Mutations in a nanobody directed at a DUF427 domain-containing protein

The surface covered by the nanobody lay across strands and loops of a DUF427 domain-containing protein from Gammaproteobacteria. It included a glycine-tyrosine-proline loop, a patch of threonine and tyrosine, and a mixture of charged and aromatic side chains. None of the binders was made or assayed; their structures and binding outcomes were all computed.

Target sequence: MAAKRDDRIHLEAAPVRVRVSAGEVLLADSRDAITLHERGYPTRWYLPHADIAPDRLNPSTTRTHCPHKGEAQYYHLQLPGGETLEDAAWAYRQPIEAVAAIAGRVAFDHPQLRLHVESA

Starting nanobody: EVQLVESGGGLVQPGRSLTLSCAASGFTVSSYPMGWYRQAPGKQRELVAAIAGGGTEYADSVKGRFTISRDNAKNSIYLQMNSLRPEDTALYYCARGKDNLTAGPAVWGQGTQVTVSS

This is the structural model for those sequences.
Amino acid sequence: MAAKRDDRIHLEAAPVRVRVSAGEVLLADSRDAITLHERGYPTRWYLPHADIAPDRLNPSTTRTHCPHKGEAQYYHLQLPGGETLEDAAWAYRQPIEAVAAIAGRVAFDHPQLRLHVESA
Amino acid sequence: EVQLVESGGGLVQPGRSLTLSCAASGFTVSSYPMGWYRQAPGKQRELVAAIAGGGTEYADSVKGRFTISRDNAKNSIYLQMNSLRPEDTALYYCARGKDNLTAGPAVWGQGTQVTVSS
Repeated sequence: MAAKRDDRIHLEAAPVRVRVSAGEVLLADSRDAITLHERGYPTRWYLPHADIAPDRLNPSTTRTHCPHKGEAQYYHLQLPGGETLEDAAWAYRQPIEAVAAIAGRVAFDHPQLRLHVESA
Repeated sequence: EVQLVESGGGLVQPGRSLTLSCAASGFTVSSYPMGWYRQAPGKQRELVAAIAGGGTEYADSVKGRFTISRDNAKNSIYLQMNSLRPEDTALYYCARGKDNLTAGPAVWGQGTQVTVSS
């Protein structure tokens, strides 16, 4: 068996439960996340859009390009009290083939968000 | 709480050097894309230098003069600025990226002023 090359990005479908909250507000709850490990970056969990609370994601005009993943589209998160978390989530809608499994899935990062990850 | 605190700015003559420091708390700098941005009066904030994973990137205007570095033991990043020019005058910000630095970071510091007087 040939030795596996050391990749910059490694994906896994680990059996974890991922919950995303802002204070007491639960914004996402998924047992179907794809875990993305990238050298020099924090672990990211890419959740199916269906596992995100409805009407919380508003498209942003923000776009970024990653040579290893493709183009990211960003979203603002709407909280029930009217507060908006700017560019708190993103998705790769048409990712590069090497990471095709994250297509259309959503990852989160914002100072007001807390991600809770536990074994399922 | 995630915090970034810049220091090391000041008034310097053209051709001189400065070192900017950014102390981070609430996260580990080696696990995130980190960078320095600057904003001159009346201009948009621009990425100056970035450090992530296996590499660094620089704006064309600073290549060969500025060097970004990271000290994991102090949980800090630095910007060594050599051969300073009046056009380098700006408020310099330390930043932690989300998935990429070019779209704007998740967290900014308060900024440290660099003034290069002719």

Numbering ran sequentially along each chain, without an antibody scheme. Every mutation was made in the binder, and each variant was built from and compared with the best design so far, called the incumbent.

1. Once Y to W at position 32 and R to Y at position 96 were introduced, the binder was predicted to grip the target far more loosely than the starting incumbent. Y32, in CDR1, had rested against target P42, and R96, in CDR3, had formed a salt bridge with target D109. The variant could not be placed reliably, and neither mutation could be blamed alone.

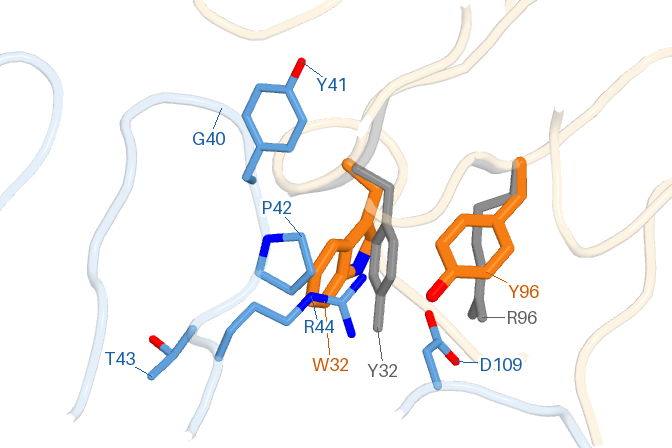
Y to W at position 32 and R to Y at position 96, overlaid on the incumbent's pose near target P42 and D109, with old side chains gray, new ones orange and target residues blue. Each close-up shows one of several predicted models, with close polar atoms joined by dashes; the text follows the consensus of the predictions, so the two can differ.

2. The variant with A to G at position 103 was modelled as about as good a binder as the incumbent, which was retained. Removing this CDR3 methyl group reduced packing against target Y74 to a glancing contact. Binder R96 also lost its salt bridge to target D109, suggesting that neither interaction was indispensable.

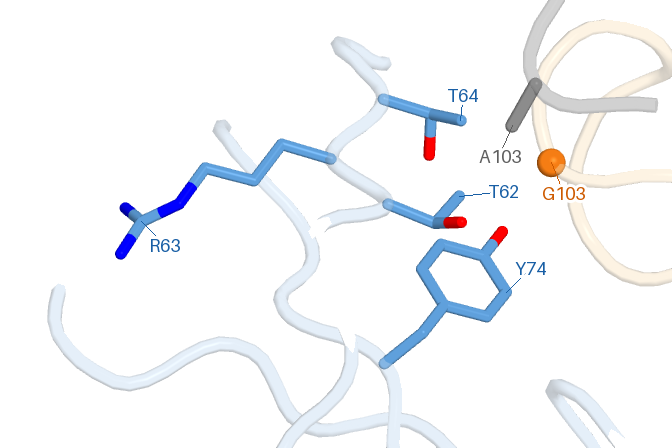
A to G at position 103, with target T62, T64 and Y74.

3. Computationally, the binder carrying N to I at position 100 bound far less favorably than the incumbent. N100, in CDR3, had lain against target T64 and hydrogen-bonded to the backbone of target H65. No dependable pose emerged, perhaps because a branched, nonpolar side chain suited this polar site poorly.

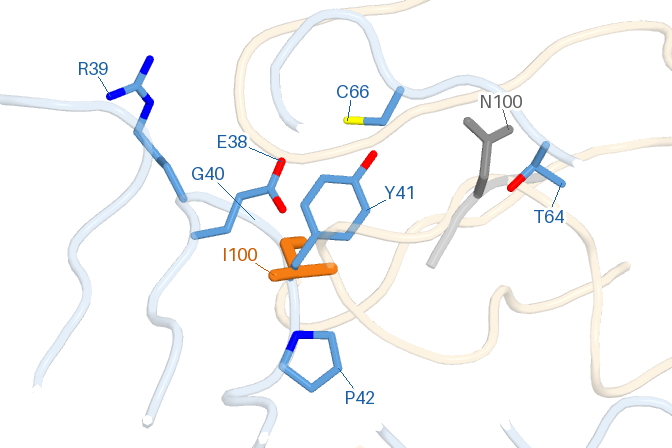
N to I at position 100, overlaid near target T64 and C66.

4. With S to I at position 30, the binder was expected to hold the target about as tightly as the incumbent, and the mutation was not kept. Both residues merely grazed target G40, consistent with a peripheral CDR1 position.

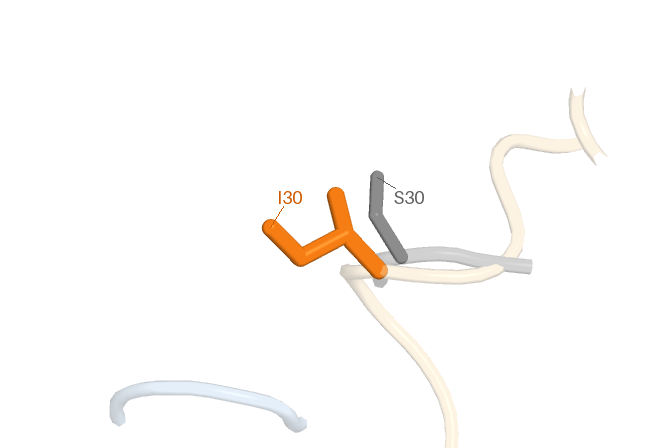
S to I at position 30, with no target residue close enough to draw.

5. The variant with S to A at position 31 was predicted to be roughly as good a binder as the incumbent, which stood. Either CDR1 residue only brushed target G40, Y41 and P42. Binder D99 no longer sat near the like charge of target E38, but this brought no evident benefit.

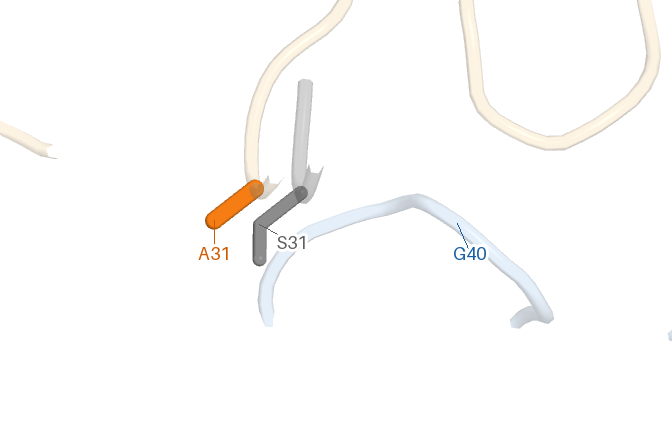
S to A at position 31, with target G40.

6. Computationally, the binder carrying S to L at position 31 and A to P at position 103 bound much less favorably than the incumbent. S31 had skimmed the target loop around Y41, while A103 had packed against target Y74. The variant lacked a credible pose; leucine's bulk or proline's backbone restriction could have been responsible.

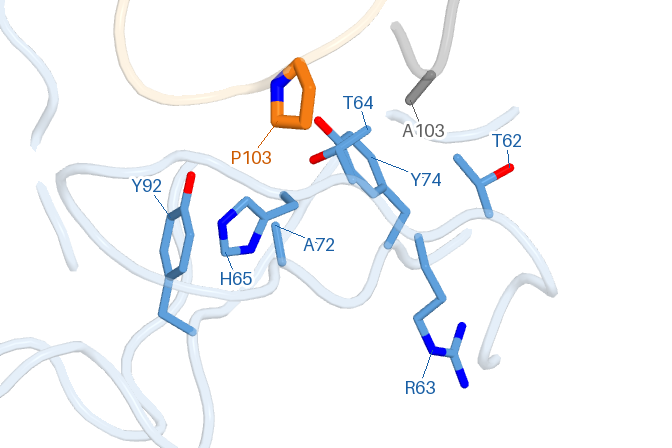
A to P at position 103, overlaid near target T64 and Y74.

7. After Y to T at position 32 and K to W at position 98, the predicted grip was far looser than the incumbent's. Y32 had contacted target P42. K98, in CDR3, had packed against target W90 and D109, and hydrogen-bonded to the backbone of target D87 and, through its own backbone, to target R44. Rigid tryptophan may have been unable to mimic flexible lysine, but the pose was uncertain and the two effects inseparable.

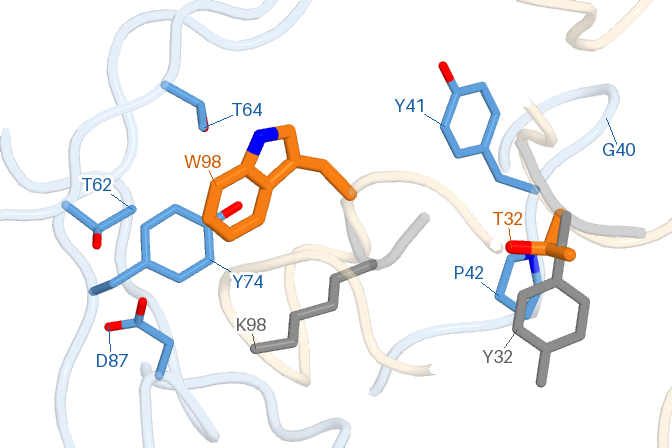
K to W at position 98 and Y to T at position 32, overlaid near target P42, Y74 and D87.

8. The variant with G to N at position 53 was modelled as a worse binder than the incumbent. G53, in CDR2, had scarcely reached target R39 and G40, and the variant had no trustworthy placement. Glycine's small size or backbone freedom may have mattered more than its contacts.

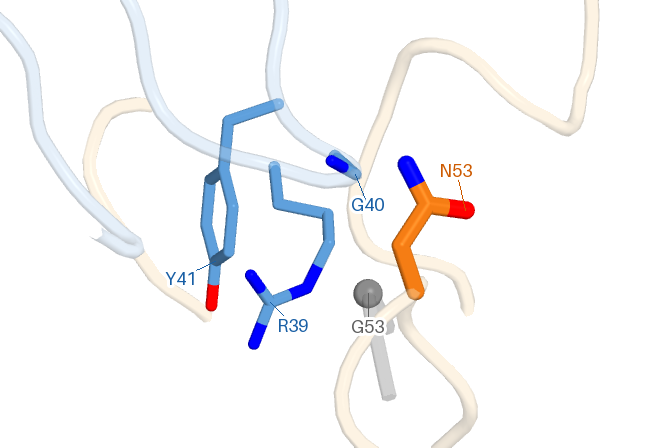
G to N at position 53, overlaid near target R39, G40 and Y41.

9. Computationally, the binder carrying S to D at position 30 and R to S at position 96 bound far less favorably than the incumbent. S30 had only grazed target G40, whereas R96 had paired with target D109. No reliable pose remained. Since that salt bridge had vanished harmlessly in trial 2, its loss alone seemed an insufficient explanation.

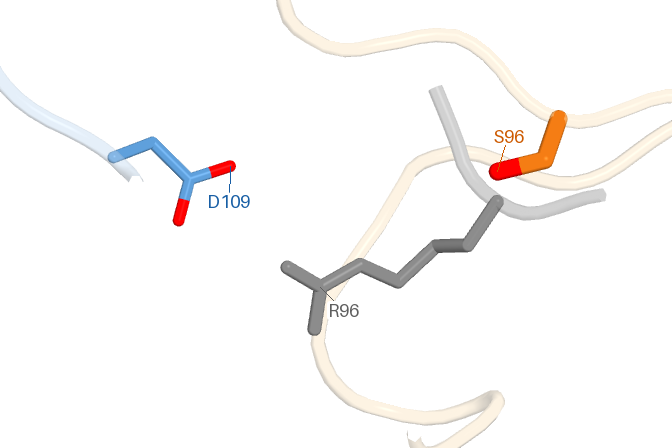
R to S at position 96, with target D109.

10. Once Y to N at position 32 and N to S at position 100 were made, the binder was predicted to grip far more tightly than the incumbent, and replaced it. N32 kept the packing against target P42 and gained a backbone-to-backbone hydrogen bond with target G40. S100 still met target T64 but lost the bond to H65. Binder D99 gained a salt bridge to target R44 and a hydrogen bond to W90, although binder R96 now lay near R44's like charge. The smaller polar residues may together have allowed closer seating.

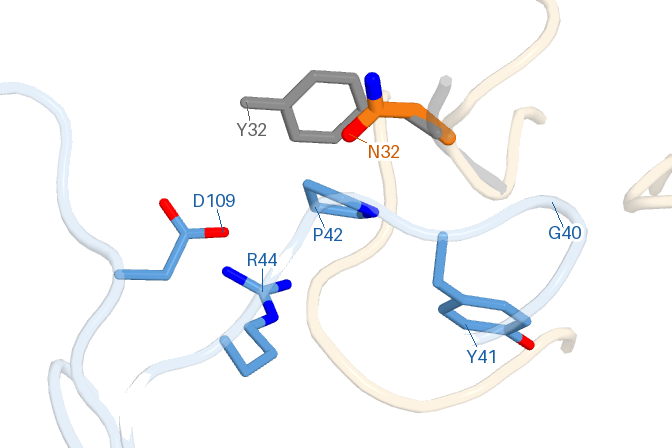
Y to N at position 32, with target G40, P42 and R44.

11. The variant with S to L at position 31 and S to G at position 100 was predicted to be a far worse binder than the new incumbent. In that incumbent, S31 shared a backbone hydrogen bond with target Y41, and S100 rested on target T64. The variant could not be positioned with confidence. Leucine at 31 had also featured in trial 6, but was never examined alone.

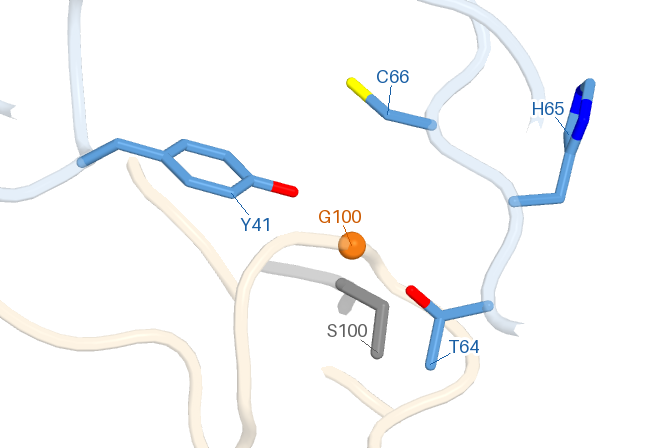
S to G at position 100, with target T64, H65 and C66.

12. Computationally, the binder carrying G to L at position 97 bound less favorably than the incumbent. G97 had brushed target D109, while leucine found no stable partner. Binder K98 gained packing with target Y74, binder S100 engaged target H65 and C66, and binder R96 no longer neared target R44. However, K98 lost its hydrogen bonds to target R44 and D87, which perhaps outweighed those changes.

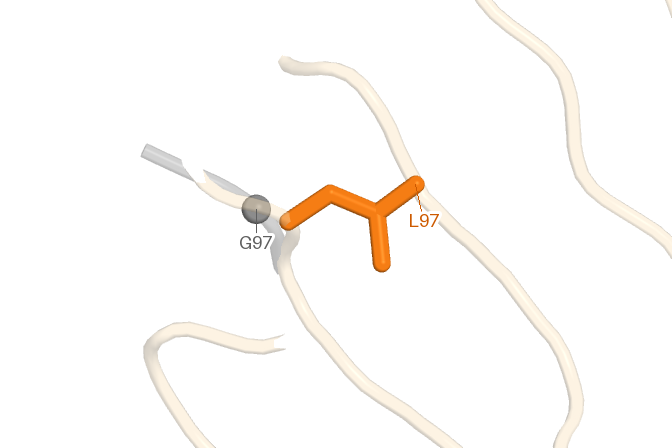
G to L at position 97, with no target residue close enough to draw.

13. With G to P at position 104, the binder was expected to hold the target more tightly than the incumbent, and the mutation was carried forward. Glycine had grazed target T64; proline touched target T62 and D87 only lightly. Binder K98 and L101 lost hydrogen bonds to target D109 and Y41, respectively, and binder P105 lost its packing against target T62. The contacts did not explain the gain, though proline may have stiffened CDR3 usefully.

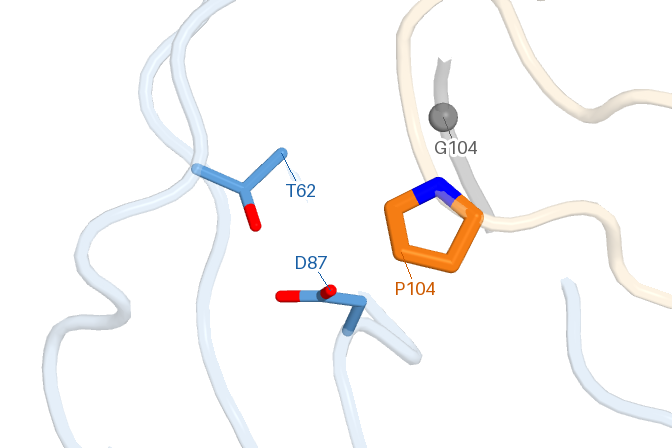
G to P at position 104, with the old binder overlaid on the new pose near target T62 and D87.

14. The variant with D to S at position 99 and V to W at position 107 was modelled as a far worse binder than the incumbent. D99 had formed salt bridges with target R44 and K69, packed against W90 and hydrogen-bonded to Y92; serine held no lasting contact. V107 had brushed target P111, whereas W107 lay against target T62 in an altered pose. Losing the carboxylate plausibly contributed, although its effect was not isolated.

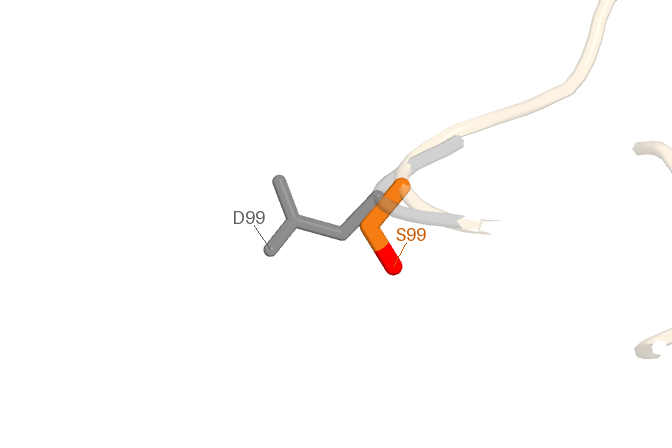
D to S at position 99, with the old binder overlaid on the new pose and no target residue close enough to draw.

15. Computationally, the binder carrying D to W at position 99 and P to T at position 104 bound much less favorably than the incumbent. The pair removed both the charge that complemented target R44 and K69 and the proline beside target T62 and D87. No convincing pose was found, and either loss could have contributed.

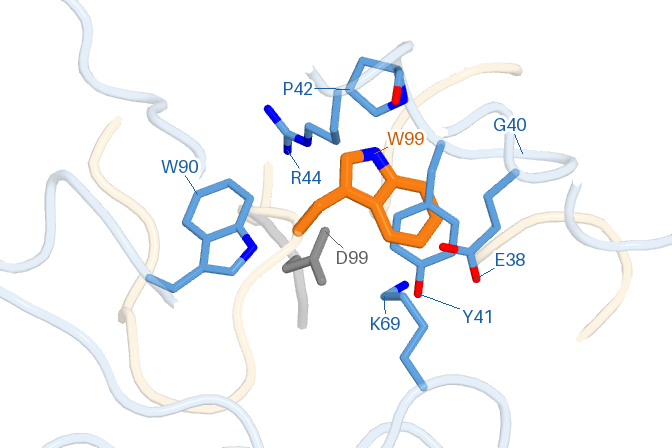
D to W at position 99, overlaid near target R44, K69 and W90.

16. After T to V at position 102 and A to S at position 103, the predicted grip was tighter than the incumbent's, and both mutations were kept. Position 102 still only skimmed target T64, and S103 made less contact with target Y74 than alanine had. Binder P104 now packed against Y74, while binder K98 and L101 regained their hydrogen bonds to target D109 and Y41. Binder D99 no longer neared target E38, although binder S100 lost its packing against T64. The benefit therefore appeared indirect, through a resettling of CDR3.

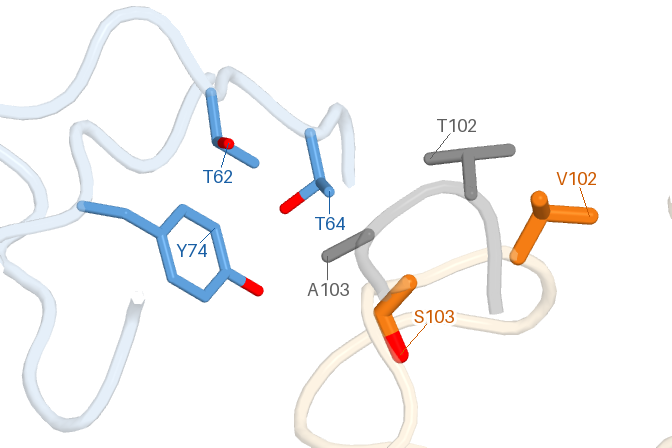
T to V at position 102 and A to S at position 103, with target T62, T64 and Y74.

The design from trial 16 was the best overall and was predicted to bind far better than the start, with a confidently modelled interface. It carried N32, S100, V102, S103 and P104.

Final nanobody: EVQLVESGGGLVQPGRSLTLSCAASGFTVSSNPMGWYRQAPGKQRELVAAIAGGGTEYADSVKGRFTISRDNAKNSIYLQMNSLRPEDTALYYCARGKDSLVSPPAVWGQGTQVTVSS

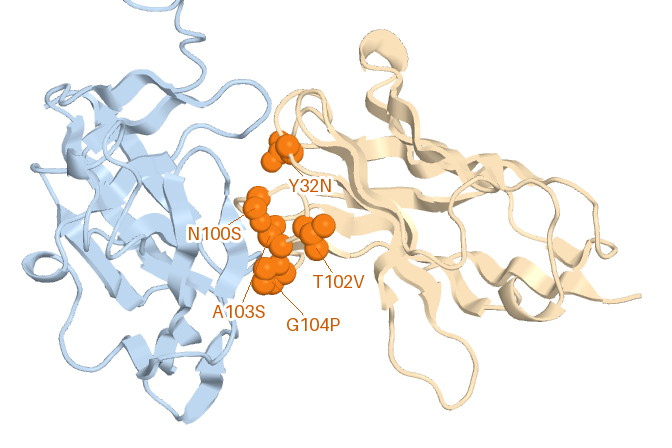
The final complex, with the target pale blue, the binder pale orange and side chains that differ from the start as orange spheres.

The predictions favored an interface carried mainly by CDR3. At its center were an acidic residue at 99, pairing with target R44 and K69 and hydrogen-bonding to Y46, W90 and Y92, and a long, flexible lysine at 98, reaching target D87, W90 and D109. Around them, the preferred binder had arginine at 96 opposite target D109, a small polar residue at 100 against target C66, and proline at 104 against target T62, Y74 and D87. Binder N32, P33, A52 and the L101 backbone held the target loop from G40 to P42.

The predictions disfavored replacing glycine with asparagine at 53 or leucine at 97, and placing isoleucine at 100. On the evidence of paired mutations only, they also argued against replacing R96, K98 or D99, and against leucine at 31 or proline at 103.